The site on bacterial large ribosomal subunit protein uL5 poses a problem of mixed chemistry. Nonpolar side chains lie among charged and polar ones, on strands and the loops beside them, so a binder must cover the greasy patches without burying polar groups that have no partner. The candidate here is a three-helix minibinder of 64 residues. All structures and binding outcomes below are computed predictions, not laboratory measurements.

Target sequence: MYRIQERYQKEIVPQLMREFTFKNVMQVPRIKKVVVNIGVGSETQTDSKALDAAVSDLIIVTGQKPVVAKARKSIANFKLREGKPIGVKVTLRGQRMWSFLDRLMNVALPRVRDFRGVSSEAFDGRGNYTLGLREQLVFPEIEYDKIDKLRGMEITVVTSAHTDDEGRRLLQLLGMPFSKRGA

Starting binder sequence: GGEEAARDDRLVKKFQRILYHAIIVELEDEDVYQIFLVHMEKGTPAAQRRLRKAYRQYMGLDDQ

A model of the two together, with the target as the first chain:
Amino acid sequence: MYRIQERYQKEIVPQLMREFTFKNVMQVPRIKKVVVNIGVGSETQTDSKALDAAVSDLIIVTGQKPVVAKARKSIANFKLREGKPIGVKVTLRGQRMWSFLDRLMNVALPRVRDFRGVSSEAFDGRGNYTLGLREQLVFPEIEYDKIDKLRGMEITVVTSAHTDDEGRRLLQLLGMPFSKRGA
Amino acid sequence: GGEEAARDDRLVKKFQRILYHAIIVELEDEDVYQIFLVHMEKGTPAAQRRLRKAYRQYMGLDDQ
């Protein structure tokens, strides 16, 4: 069991029970999955080498083979057609999820240039959190001399929280370095 | 005013981005509905019309 998962079970769950006065442990927010996505815009649709490079970067970062995310239905911007590739993604659960979260918070995020924390407001209204990384190089597994270009990724932490306050506190206790205002 | 319109636009754009991620992440439809309700509570009537349009398009309910 990873140390971060052990901390969740032994320390964070009881803390959340006290802070939010949950009636039973099944109500305590948990991390359901972590999804790492590299978006493919119109520019990357014309360059198959860029897609292959994005797939390679995700394999290196997550240790798991990605899948192509495709539009299954129309979305708000009207520009996506059903079946069109919109990104390459990896969905992490269980042990790989906990390992990735630990590396994200404790290795990758501190390597961000001029890092001042991640936004505490990037929640969706139901406790799911999305952060963007501008450079895959924040992960030390990525070799600078072997990349084709700098590319970013979006990381979404899907939780069972019912509110953003619950989700934010869960991630804060796990070690997510949210930006803070003065004391 | 222009400040209200700018805040409405940011709210709608945030929700549209959330819907985009919901497809990638594969959120359950019930969760997306709750997210929609949270954003509706924050919006003016003008923003609510845009939010409703986006949600209906996400759900495939966009009838004329």

Each step makes replacements in the current lead, the best design so far. Target residues are identified as such; all others belong to the binder.

## Step 1

What does p.Gln16Trp/p.Asp31Glu do to predicted affinity? It raises it, and the variant becomes the current lead.

In helix 1, Gln16 has no stable partner, whereas Trp16 lies against target Ile75, Asn77 and Phe78. In helix 2, Asp31 only grazes the target, while the longer Glu31 forms a salt bridge with target Arg126. Added nonpolar burial, better charge pairing or both may outweigh the loss of Tyr20's hydrogen bond to the target Ile86 backbone and of Ile24's packing against target Lys89.

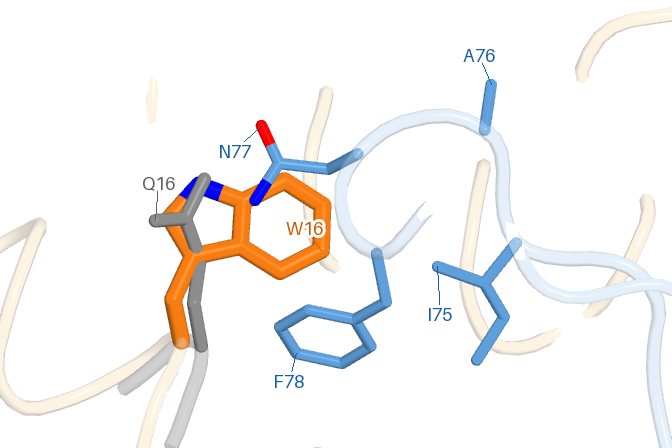
The replacement p.Gln16Trp beside target Ile75, Asn77 and Phe78, with the old side chain gray, the new one orange and target residues blue. Here and below, any dashes link polar atoms that lie close in one sampled model; some don't hold up in repeat predictions, and the text doesn't count them.

## Step 2

True or false: p.Leu19Lys/p.Tyr20Asp/p.Ile24Met weakens predicted binding? True, severely, so the current lead stands.

In the lead's first helix, Leu19 brushes target Phe78, Tyr20 rests on it, and Ile24 fits against target Asn37 and Ile86. The variant cannot be placed reliably, so its contacts are unknown. Putting charges beside an aromatic ring is plausibly costly, though losing isoleucine's branched shape could also matter.

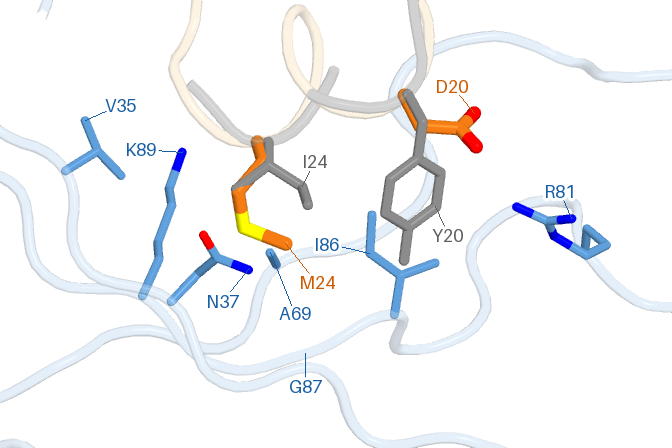
The replacements p.Tyr20Asp/p.Ile24Met near target Val35, Asn37, Ile86 and Lys89.

## Step 3

Gain, loss or no change from p.Trp16Leu/p.Ile35Pro/p.Gln57Val? A large predicted loss, and the variant is dropped.

It gives up the Trp16 ring, the Ile35 side chain that meets target Asp124 and Arg126, and the Gln57 amide that links helix 3 to the target Asn77 backbone. No dependable binding geometry emerges. Proline, lacking a backbone amide hydrogen, may also distort helix 2.

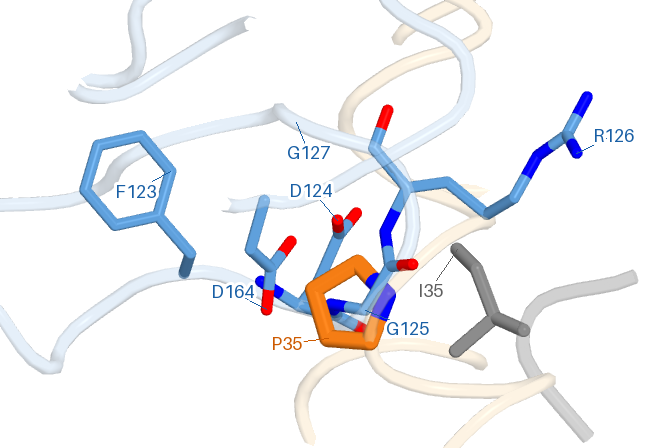
The replacement p.Ile35Pro, overlaid on the lead's pose, near target Asp124, Gly125 and Arg126.

## Step 4

Does binding get better or worse with p.Glu26Leu/p.Leu27Gln? Worse, by prediction, so neither replacement is kept.

In the loop after helix 1, Glu26 pairs with target Lys89 and Leu27 covers target Val158. Leu26 instead leans on target Arg72, Gln27 makes only glancing contacts, and Val25 also loses target Val158. The loop seems better suited by an acid facing the lysine and a hydrocarbon facing the valine.

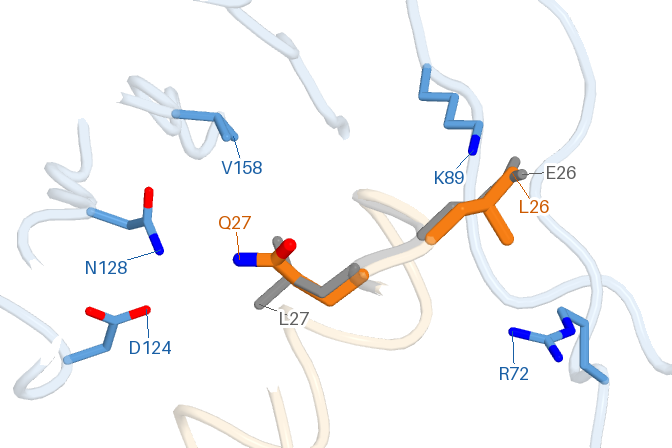
The replacements p.Glu26Leu/p.Leu27Gln with target Arg72, Lys89 and Val158.

## Step 5

In which direction does p.Trp16Gln/p.Tyr20Asn/p.Glu31Asp push modelled binding? Downward, and the current lead stays.

Gln16 and Asn20 still reach target Phe78, but positions 16 and 23 both lose target Ile75. Asp31 pairs with target Lys32 instead of Arg126. His21 gains hydrogen bonds to target Thr130 and Thr156, which apparently cannot offset thinner nonpolar packing or the shifted salt bridge.

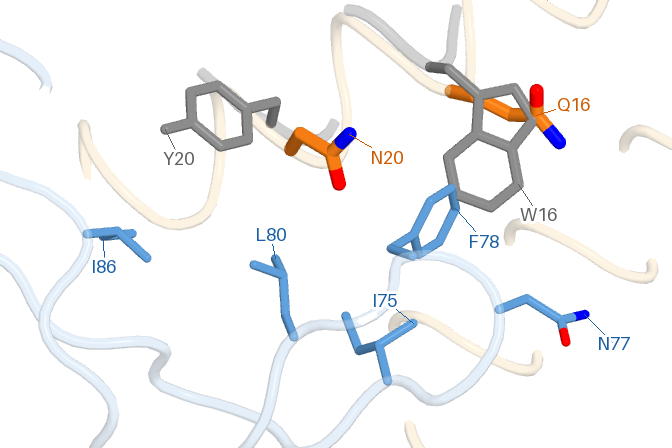
The replacements p.Trp16Gln/p.Tyr20Asn beside target Ile75, Asn77 and Phe78.

## Step 6

What happens to predicted affinity with p.Asp29Gly/p.Glu31Leu? It falls steeply, and the pair is discarded.

In the current lead, Asp29 forms salt bridges with target Arg72 and Lys73, and Glu31 with target Arg126. The variant has no trustworthy docked position. These acids probably help hold helix 2 against the target's basic loops, although flexible glycine could also loosen the helix.

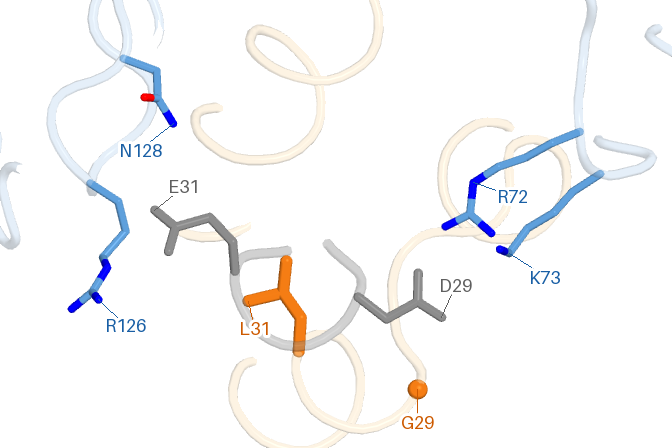
The replacements p.Asp29Gly/p.Glu31Leu, overlaid on the lead's pose, near target Arg72, Lys73 and Arg126.

## Step 7

True or false: p.Ile18Val/p.Leu19Val/p.Glu31Gln makes a weaker binder? True, it is predicted to be much weaker and is set aside.

Val18 keeps the contact with target Asp124, and position 19 stays marginal. The clearest difference is that neutral Gln31, though similar in size to glutamate, loses the salt bridge to target Arg126. That suggests the charge matters, but valine's poor helix propensity may contribute.

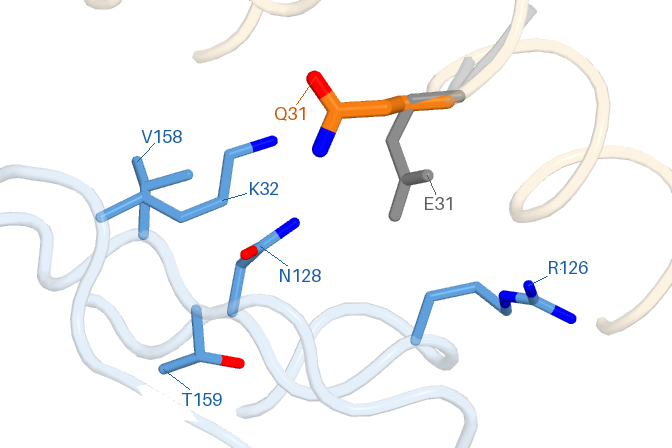
The replacement p.Glu31Gln among target Lys32, Arg126 and Asn128.

## Step 8

Is p.Leu19Ala/p.Val38Ile a gain, a loss or neither? A large loss in computed binding, leaving the current lead in place.

Ala19 skims target Phe78 as leucine does. In helix 2, Ile38 retains valine's contact with target Gly125 and adds target Arg126. These contacts do not explain the decline.

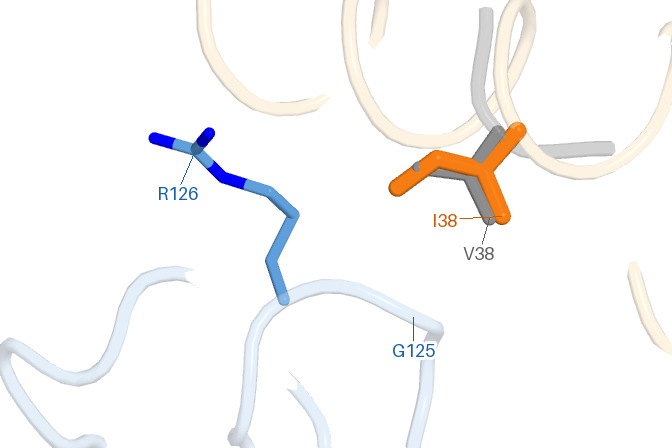
The replacement p.Val38Ile next to target Gly125 and Arg126.

## Step 9

Can you tell whether p.Trp16Gln/p.Ile18Val binds better or worse? Most likely neither: predicted binding is about the same, and the current lead is retained.

Gln16 exchanges tryptophan's broad packing for contact and a hydrogen bond with target Asn77, while Val18 still meets target Asp124. Glu31 gains a salt bridge to target Lys32, and Gln57 reaches target Ser74. These polar gains may compensate. Tryptophan thus looks replaceable here, and Val18 alone is an unlikely cause of the loss in step 7.

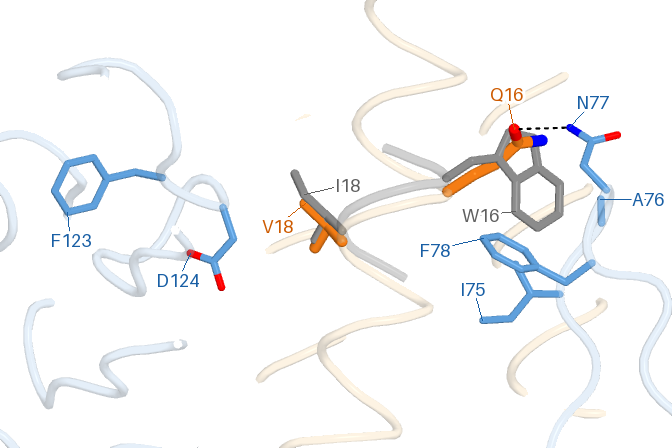
The replacements p.Trp16Gln/p.Ile18Val with target Asn77, Phe78 and Asp124.

## Step 10

Which way does p.Tyr20Leu/p.Ile23Gln/p.Val38Ile move predicted binding? Down, so nothing carries forward.

Leu20 keeps target Phe78, and Ile38 again adds target Arg126. Ile23, in helix 1, nestles among target Ile75, Phe78 and Ile86, whereas Gln23 hydrogen-bonds to the backbone of target Arg72 and Lys73. Leu27 also loses target Val158. The new bonds may not repay the lost hydrophobic burial.

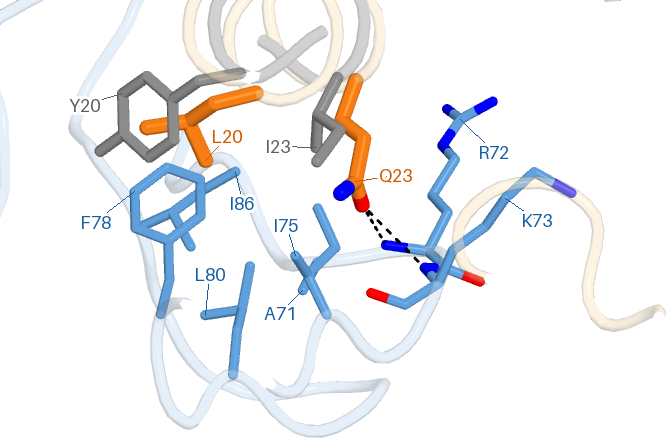
The replacements p.Tyr20Leu/p.Ile23Gln near target Arg72, Lys73, Ile75, Phe78 and Ile86.

## Step 11

What does p.His21Tyr/p.Gln34Arg/p.Glu41Ala do to expected affinity? It increases it, making this variant the current lead.

In helix 1, Tyr21 keeps histidine's contact with target Thr130 and extends to target Glu154. In helix 2, Arg34 lies against target Arg126 as glutamine does, despite their like charges, and position 41 has no lasting contact before or after. The larger ring's reach is a plausible benefit, but it is not tested alone.

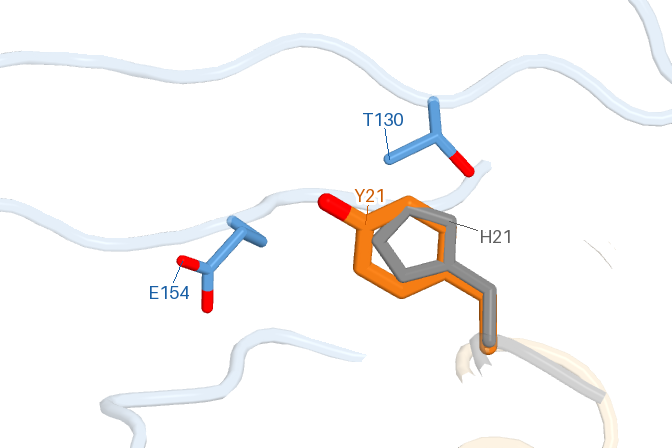
The replacement p.His21Tyr beside target Thr130 and Glu154.

## Step 12

True or false: p.Leu19Phe/p.Glu26Phe/p.Glu31Leu weakens modelled binding? True, by a wide margin, and the current lead holds.

Nonpolar side chains cannot make the salt bridges of Glu26 to target Lys89 or Glu31 to target Arg126, and position 19 gains bulk near target Phe78. The resulting complex is too uncertain to interpret. Lost charge pairing would fit steps 4, 6 and 7.

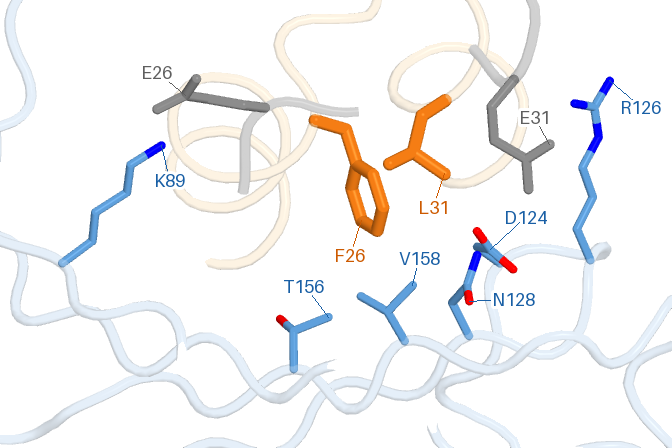
The replacements p.Glu26Phe/p.Glu31Leu with target Lys89, Arg126 and Val158.

## Step 13

Gain, loss or no change with p.Ile18Ala/p.Tyr33Glu? A predicted gain, and both replacements enter the current lead.

Ala18 still touches target Asp124, and position 33 in helix 2 has no consistent target partner either way. Leu19 now settles on target Phe78, while Lys14 loses its hydrogen bond to the target Phe123 backbone. Small, helix-favoring alanine may let helix 1 seat better, or Glu33 may complement the target's positive charge from a distance; the contacts do not decide.

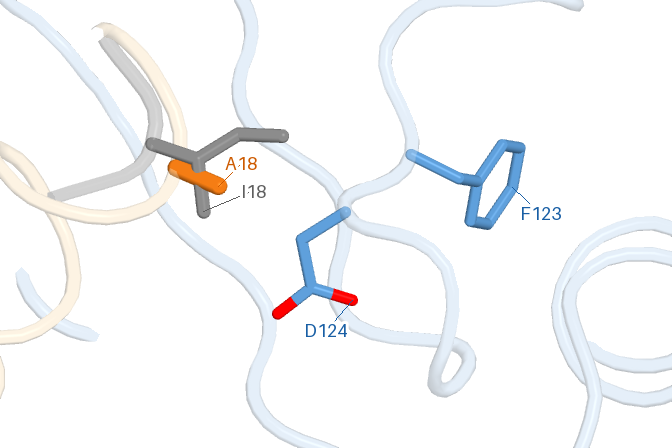
The replacement p.Ile18Ala next to target Phe123 and Asp124.

## Step 14

Is binding better or worse with p.Thr44Ser/p.Tyr58Ile? It is predicted to be about equal, so the current lead stays.

Loop position 44 remains without a steady target contact. In helix 3, Tyr58 hydrogen-bonds to target Arg72 and rests on target Lys73, whereas Ile58 turns to target Ile75 and Phe78. Meanwhile Leu19 loses its packing, and Gln57 its bond to the target Asn77 backbone. Gains and losses appear to cancel.

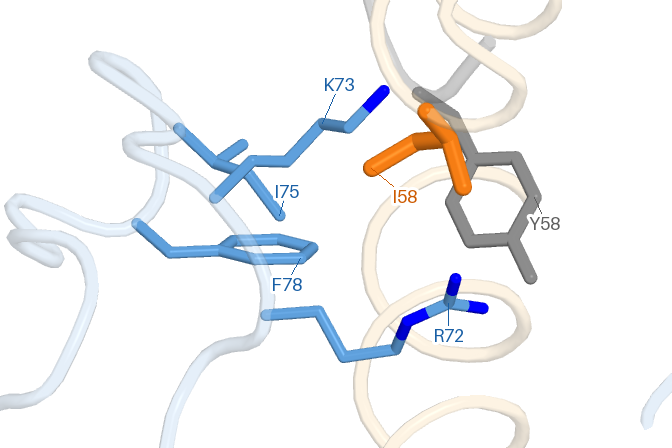
The replacement p.Tyr58Ile among target Arg72, Lys73, Ile75 and Phe78.

## Step 15

In which direction does p.Gly2Ser/p.Tyr58Ile push predicted binding? It barely moves, and the variant is not adopted.

Position 2, at the start of helix 1, engages the target in neither form. Ile58 again trades tyrosine's contacts for target Ile75 and Phe78, here with a backbone hydrogen bond to target Lys73, at the same cost to Leu19 and Gln57. The repetition supports an even exchange at position 58.

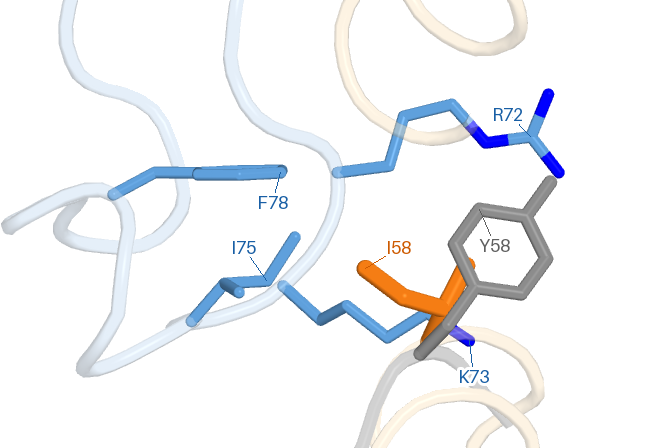
The replacement p.Tyr58Ile with target Arg72, Lys73, Ile75 and Phe78.

## What the target wants

The best design comes from step 13 and is predicted to bind far better than the start. It carries p.Gln16Trp/p.Ile18Ala/p.His21Tyr/p.Asp31Glu/p.Tyr33Glu/p.Gln34Arg/p.Glu41Ala.

Final binder sequence: GGEEAARDDRLVKKFWRALYYAIIVELEDEEVERIFLVHMAKGTPAAQRRLRKAYRQYMGLDDQ

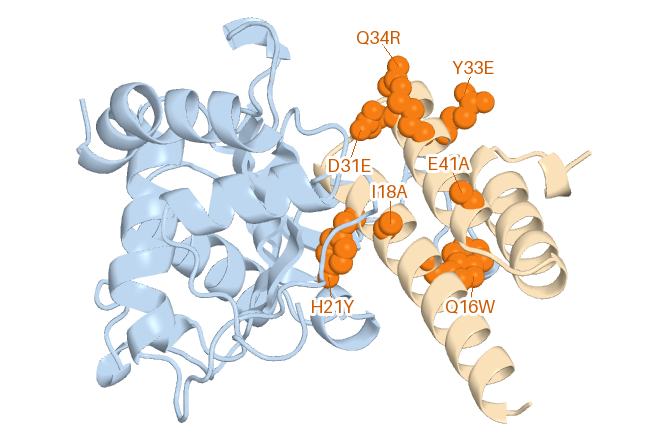
The final complex, with the target pale blue, the binder pale orange and side chains that differ from the start as orange spheres.

Because replacements come in groups, each positional preference is an inference. The predictions favor a largely nonpolar face on helix 1: Trp16, Leu19, Tyr20 and Ile23 around target Ile75 and Phe78, and Tyr21, Ile24 and Val25 on the target's strands. They also favor acids at 26, 29 and 31, facing target Lys89, Arg72 and Arg126 respectively, with glutamate's reach preferred at 31. Ile35 and Val38 cover the target loop from Asp124 to Arg126, and Gln57 bonds to the target backbone. Alanine suffices at 18, while glutamine at 16 and isoleucine at 58 can be tolerated.

The predictions argue against removing those acids, making positions 20, 23 or 27 strongly polar, or putting proline in helix 2. Leu19 is also best retained, since every variant that replaces it loses heavily in modelled binding, despite its modest contact with the target.